# Minibinder mutations against an archaeal DUF3227 domain-containing protein

Target sequence: MRTQISTLFHETVNDCFRNALDGMGPTVRDVIYDLLAKKGIEHPEISSRFDDVVAILMDSLGASARVLIYRTMTLLCQEYQVRADFSYQDSLRDRMVLLRDRVVADHLYPKRVQRNDPVLSTPTTQLAENPPAILSSGK

Starting binder sequence: SIEYDKKEVKKAFDDFLKKYPPKDKIAKKLYLGFSETMVENAEFLEEFIMVFVKQGDKSGSILEKFMAAVMKEVYKLVKFVKNN

In silico complex, binder last:
Amino acid sequence: MRTQISTLFHETVNDCFRNALDGMGPTVRDVIYDLLAKKGIEHPEISSRFDDVVAILMDSLGASARVLIYRTMTLLCQEYQVRADFSYQDSLRDRMVLLRDRVVADHLYPKRVQRNDPVLSTPTTQLAENPPAILSSGK
Amino acid sequence: SIEYDKKEVKKAFDDFLKKYPPKDKIAKKLYLGFSETMVENAEFLEEFIMVFVKQGDKSGSILEKFMAAVMKEVYKLVKFVKNN
């Protein structure tokens, strides 16, 4: 059973992967997504099947895939405002797992996601100048 | 950071592709897409140089061997600038 934090993490990974691909240009992006789709991986599944994605891309692209994955990890660290303390030679799959575990353990939220409503808007619960709620169903 | 002449780097990618055309249409599309973006985006070009030239990653992938060869030639055309 996924928590809201885990769901946000997966969405953020998928977004960072897309952003990294967009930075590589539309031709590369379209080819990479088509390659993944032909292997049965749709865009929303990239985070949950990340090990498979890495394996498919490494097999097809070699070190070019490492640039894409490294870029994705860098964007993820920026989104979660954590230090990117990995090198290209690290296991990026293991670094992804470590990042996910830290996000869950520390209850981190991605900066691009607006998760803050007015946390406590007590003025809206007061007897405002408006009549009692029986008249609040207007236009 | 890096400095380079975009026309010179583009020519290097184009000449290499002409001399060593990949057989696979997907690999050719990827090469063209990567090279186009690398010419226009210095950060992206620097990352490819780091991966294929500086770190010396050794994969058996056919595309990687192809990219490693061309990136070594492109590296000769790029000047690294200190003091970011």
């Amino acid at each position: 059973m996924r928590t809201q934090i885990s769901t946000l993490f997966h969405e953020t990974v998928n977004d960072c992967f897309r952003n990294a691909l967009d930075g590589m240009g539309p031709t590369v992006r379209d080819v990479i997504y088509d390659l993944l789709a032909k292997k049965g991986i749709e865009h929303p599944e990239i985070s949950s099947r990340f090990d498979d994605v890495v394996a498919i891309l490494m097999d097809s692209l070699g070190a070019s895939a490492r640039v894409l994955i490294y870029r994705t990890m860098t964007l993820l660290c920026q989104e979660y405002q954590v230090r990117a303390d990995f090198s290209y030679q690290d296991s990026l799959r293991d670094r992804m797992v470590l990042l996910r575990d830290r996000v869950v353990a520390d209850h981190l939220y991605p900066k691009r996601v607006q998760r803050n409503d007015p946390v406590l808007s007590t003025p809206t619960t007061q007897l405002a100048e408006n009549p009692p709620a029986i008249l609040s169903s207007g236009k | 950071s890096i400095e380079y002449d975009k026309k010179e780097v583009k020519k290097a990618f184009d000449d290499f592709l002409k001399k060593y055309p990949p057989k696979d249409k997907i690999a050719k599309k990827l090469y063209l897409g990567f090279s186009e973006t690398m010419v226009e985006n210095a950060e992206f070009l620097e990352e490819f140089i780091m991966v294929f030239v500086k770190q010396g990653d050794k994969s058996g992938s056919i595309l990687e061997k192809f990219m490693a060869a061309v990136m070594k030639e492109v590296y000769k055309l790029v000047k690294f600038v200190k003091n970011n």

All structures and binding effects here are computed predictions, and experiments might show otherwise.

## Design 1

With the starting binder as the reference, what does Asp57→Gly do?

It is predicted to leave binding about the same, so the reference stays. Asp57, in a binder loop, rests against target Arg66 and forms a salt bridge with it. Glycine makes no lasting contact, which suggests that this charge pair contributes little.

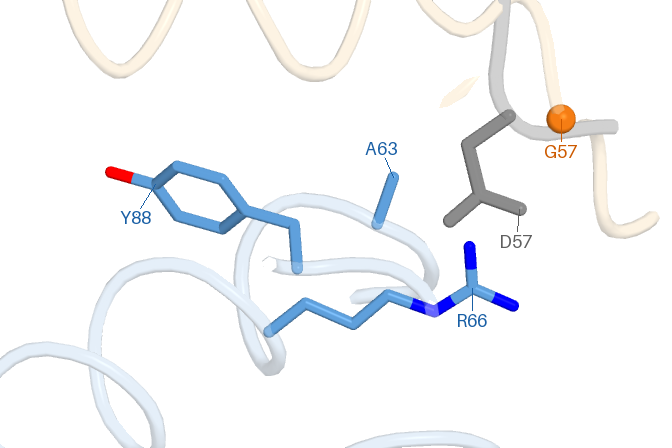
Asp57→Gly, with the old side chain in gray, the new residue in orange and target Ala63, Arg66 and Tyr88 in blue. In every panel, a dashed line is a polar contact in that particular model; some don't hold up in repeat predictions, and the text doesn't count them.

## Design 2

How does Phe34→Val, in the binder's second helix, fare?

This design is expected to be a far weaker binder and is dropped. Phe34 lies against target Met24, Val28 and Ser64, whereas the valine variant cannot be placed reliably on the target. The smaller side chain probably leaves this largely nonpolar patch unfilled.

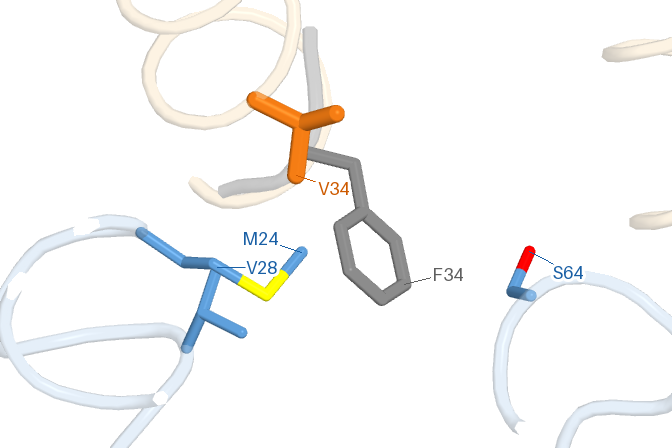
Phe34→Val beside target Met24, Val28 and Ser64.

## Design 3

What follows from Leu30→Ile, on the same helix?

The mutation is predicted to diminish binding sharply, so leucine stays. Leu30 nestles among target Val28, Val31 and Leu61, and with isoleucine no dependable binding arrangement emerges. Since both are hydrophobic and equal in size, shape is the likely issue: isoleucine branches closer to the backbone.

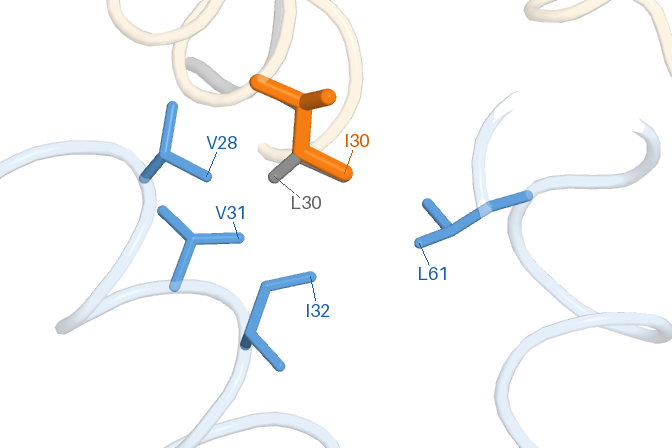
Leu30→Ile with target Val28, Val31, Ile32 and Leu61.

## Design 4

How does Phe34→Tyr compare with the reference?

Predicted binding is about level, and the mutation is not kept. Tyrosine still meets target Val28 and Ser64 and adds a hydrogen bond to Ser64. However, it loses contact with target Met24, and binder Glu43 loses its salt bridge to target Arg71. The gain and losses may cancel.

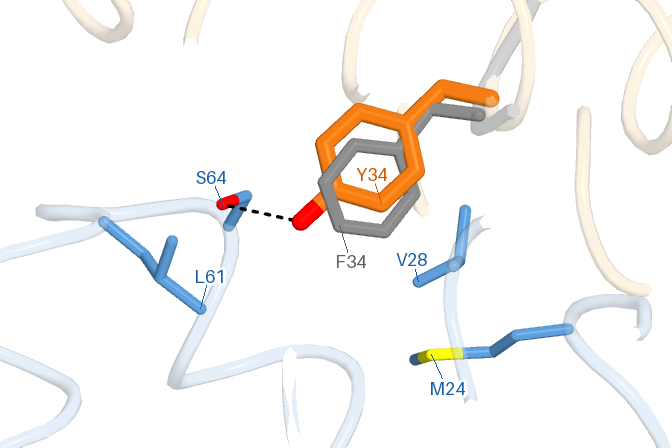
Phe34→Tyr with target Met24, Val28, Leu61 and Ser64.

## Design 5

What happens with Phe48→Tyr, in the binder's third helix?

A weaker binder is expected, so Phe48 remains. Either ring sits against target Ser64 and Val67, but contacts disappear elsewhere: binder Leu30 with target Leu61, binder Phe52 with target Ser64, and the salt bridge from binder Asp57 to target Arg66. Making room for the hydroxyl may shift the binder.

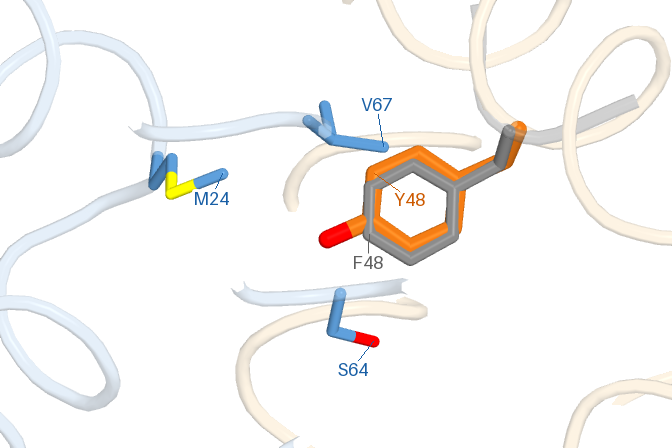
Phe48→Tyr near target Met24, Ser64 and Val67.

## Design 6

What is the effect of Val51→Gly, one turn further along?

It is predicted to diminish binding greatly and is set aside. Val51 fits against target Ala63, Val67 and Tyr88, while the glycine variant's placement is uncertain. Glycine removes the nonpolar side chain and may also loosen the helix.

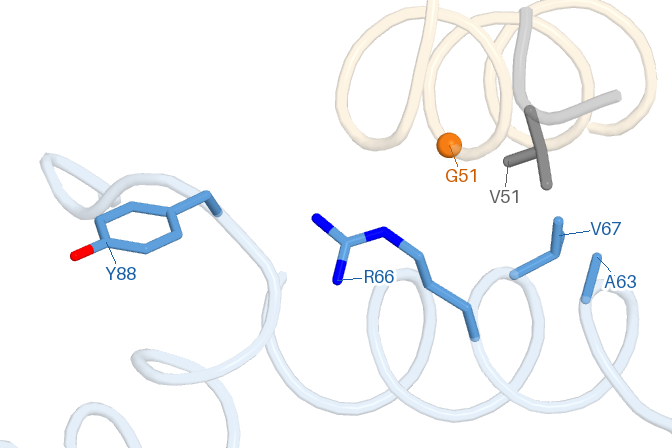
Val51→Gly with target Ala63, Arg66, Val67 and Tyr88.

## Design 7

Does Ser61→Asn, in a binder loop, change anything?

Little change in binding is predicted, and the reference stands. Serine only grazes target Asp59, Ser60, Leu61 and Gly62, whereas asparagine hydrogen-bonds to the backbone of Asp59 and Ser60. These bonds may merely replace ones made with water.

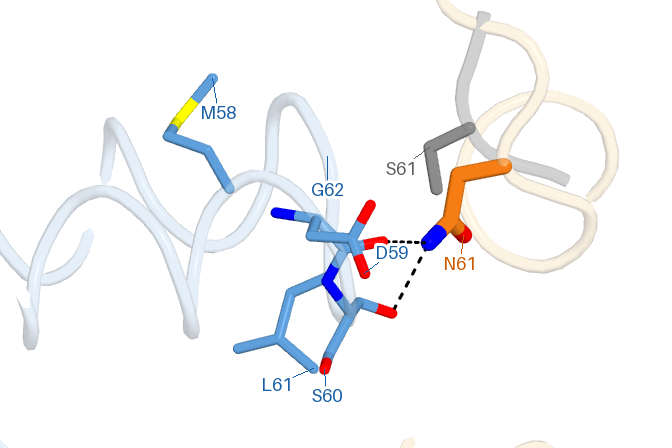
Ser61→Asn alongside target residues Met58 through Gly62.

## Design 8

Where does Phe44→Ile, in the third helix, leave the binder?

The mutation is predicted to boost binding, and this design becomes the reference. Phe44 contacts target Met24, while isoleucine reaches both Met24 and target Arg71. The compact, branched side chain may fit better between the methionine and the nonpolar stem of the arginine.

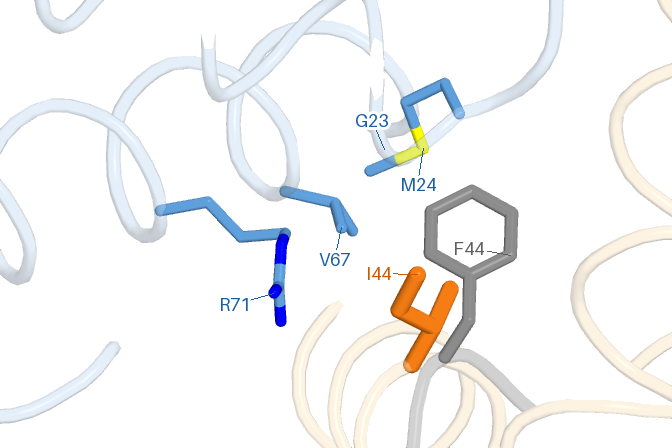
Phe44→Ile with target Gly23, Met24, Val67 and Arg71.

## Design 9

With Ile44 now in the binder, what does Asp57→Gln do?

The design is expected to bind about as well as the reference, which keeps Asp57. The loop trades its salt bridge with target Arg66 for contact with target Ala63. As with glycine here, the charge pair seems dispensable.

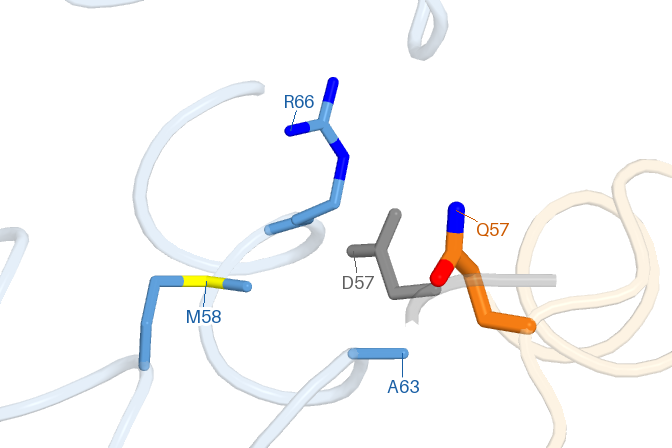
Asp57→Gln near target Met58, Ala63 and Arg66.

## Design 10

How does the binder respond to Leu30→Gln?

A much weaker binder is expected, and the mutation is discarded. Leucine contacts target Val28, Val31 and Leu61, but the glutamine variant has no trustworthy modelled position. A polar amide probably suits this hydrophobic patch poorly, and together with the isoleucine result this suggests that both chemistry and shape matter.

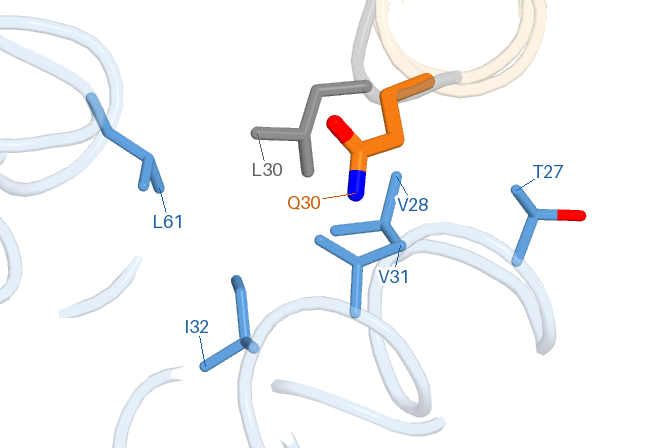
Leu30→Gln, with the variant overlaid on the reference's pose, beside target Thr27, Val28, Val31, Ile32 and Leu61.

## Design 11

What comes of Met50→Ile, in the binder's third helix?

Predicted binding hardly moves, so methionine stays. Met50 leans on target Tyr88, which isoleucine only brushes, and binder Gln55 also loses contact with that tyrosine. These particular contacts appear to be of minor importance.

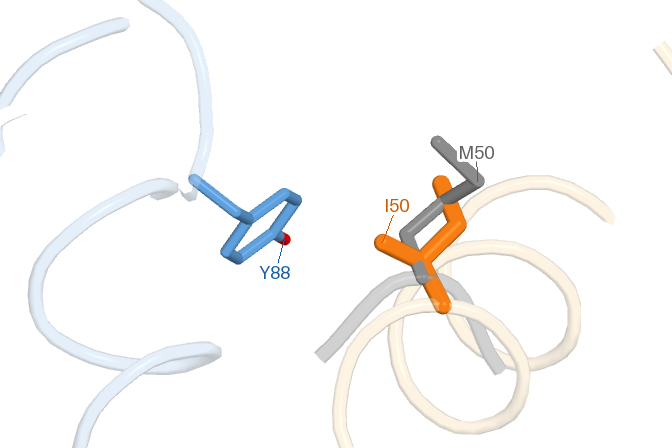
Met50→Ile next to target Tyr88.

## Design 12

How does Ser59→Ile, in a binder loop, turn out?

It is predicted to diminish binding and is not carried forward. Serine lightly touches target Gly62, and isoleucine finds no consistent partner on the target. So small a change in contacts does not explain the result.

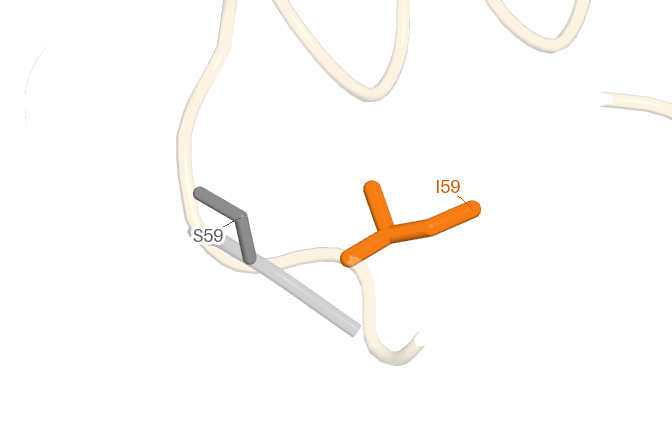
Ser59→Ile, with the old binder overlaid on the new pose and no target residue near enough to draw.

## Design 13

What does Ser61→Asn do in the binder that carries Ile44?

Again, binding is predicted to stay about the same, and serine is retained. Asparagine replaces glancing contacts with hydrogen bonds to the backbone of target Asp59 and Ser60, as it does in design 7. Extra hydrogen bonds need not bring a net gain.

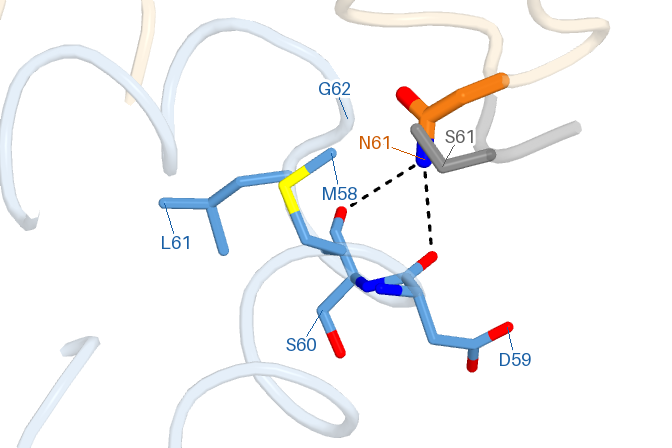
Ser61→Asn shown with target Met58, Asp59, Ser60, Leu61 and Gly62.

## Design 14

What results from Glu43→Arg, in the binder's third helix?

This design is expected to be a weaker binder, so Glu43 stays. Glutamate forms a salt bridge with target Arg71, whereas arginine puts another positive charge close to it. Replacing attraction with repulsion is the likely cause.

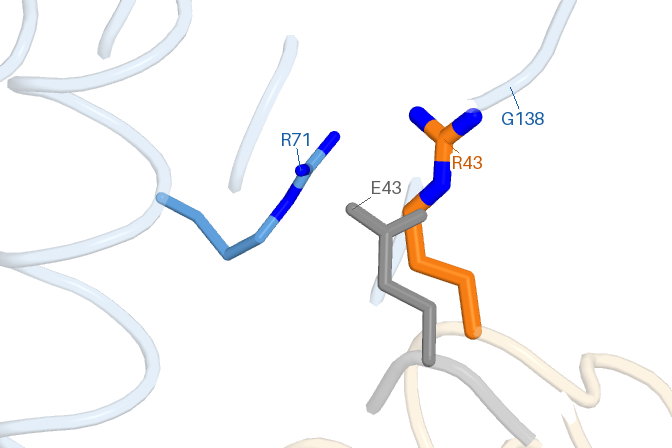
Glu43→Arg with target Arg71 and Gly138.

## Design 15

How does Glu47→Gln, a turn along the same helix, affect binding?

It is predicted to boost binding and joins Ile44 in the new reference. Glu47 lies against target Tyr70, Arg71 and Tyr88 and forms a salt bridge with Arg71. Glutamine keeps contact with Arg71 and Tyr88 and hydrogen-bonds to the arginine instead. A neutral amide may be less costly to shield from water in this partly aromatic setting.

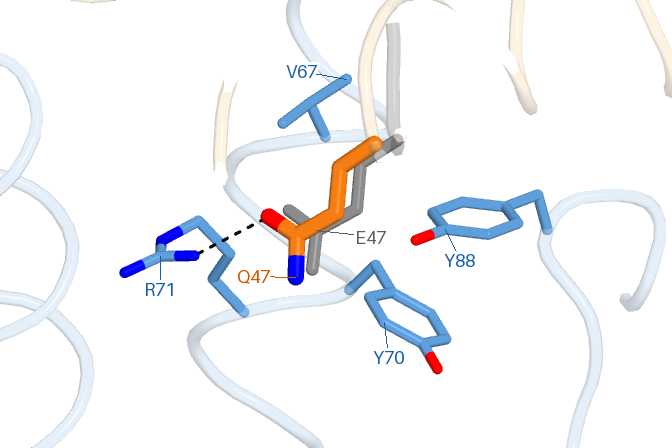
Glu47→Gln among target Val67, Tyr70, Arg71 and Tyr88.

## Design 16

What does Glu64→Gly, in the binder's fourth helix, bring?

A stronger binder is expected, and the mutation is kept. Glu64 contacts target Gly62 and Ala63 and hydrogen-bonds to the Ala63 backbone, while glycine only skims target Leu61 and Gly62. Elsewhere, binder Gln47 gains contact with target Tyr70, and binder Gln55 and Asp57 gain hydrogen bonds to the backbones of target Tyr88 and Ala63, respectively. Removing the side chain may let the binder settle more snugly.

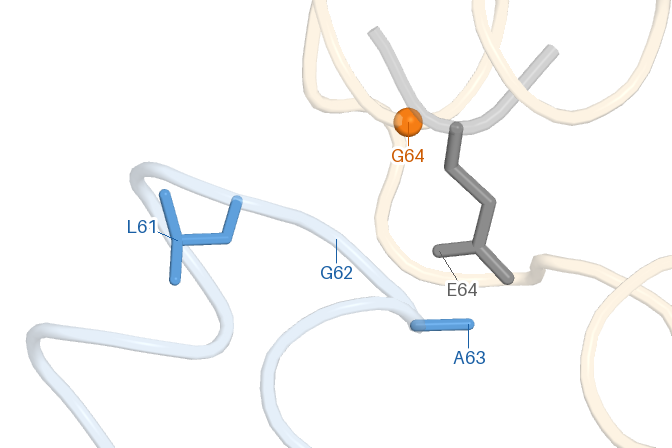
Glu64→Gly facing target Leu61, Gly62 and Ala63.

## The best design and what the target wants

The best design of the series carries Phe44→Ile + Glu47→Gln + Glu64→Gly. Its interface is modelled with confidence, and it is expected to be a far stronger binder than the start.

Final binder sequence: SIEYDKKEVKKAFDDFLKKYPPKDKIAKKLYLGFSETMVENAEILEQFIMVFVKQGDKSGSILGKFMAAVMKEVYKLVKFVKNN

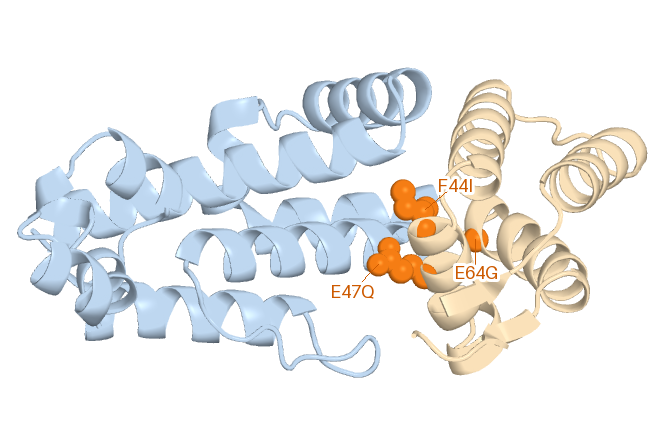
The whole final complex, with the target in pale blue, the binder in pale orange and the side chains that differ from the start as orange spheres.

The predictions favor a closely fitted hydrophobic core. Binder Leu30 covers target Val28, Val31 and Leu61, an aromatic ring at binder position 34 meets target Val28 and Ser64, and binder Val51 sits against target Ala63, Val67 and Tyr88. Near target Met24, isoleucine is preferred to phenylalanine at binder position 44, and phenylalanine to tyrosine at 48.

Around target Arg71, they favor glutamate over arginine at binder position 43 and neutral glutamine over glutamate at 47. Beside target Gly62, glycine suits binder position 64 better than glutamate. Binder positions 50, 57 and 61 tolerate the mutations tried without benefiting from them.

The largest predicted losses come from reshaping binder Leu30 or making it polar, and from shrinking Phe34 or Val51. The predictions also argue against isoleucine at binder position 59 and a positive charge facing target Arg71.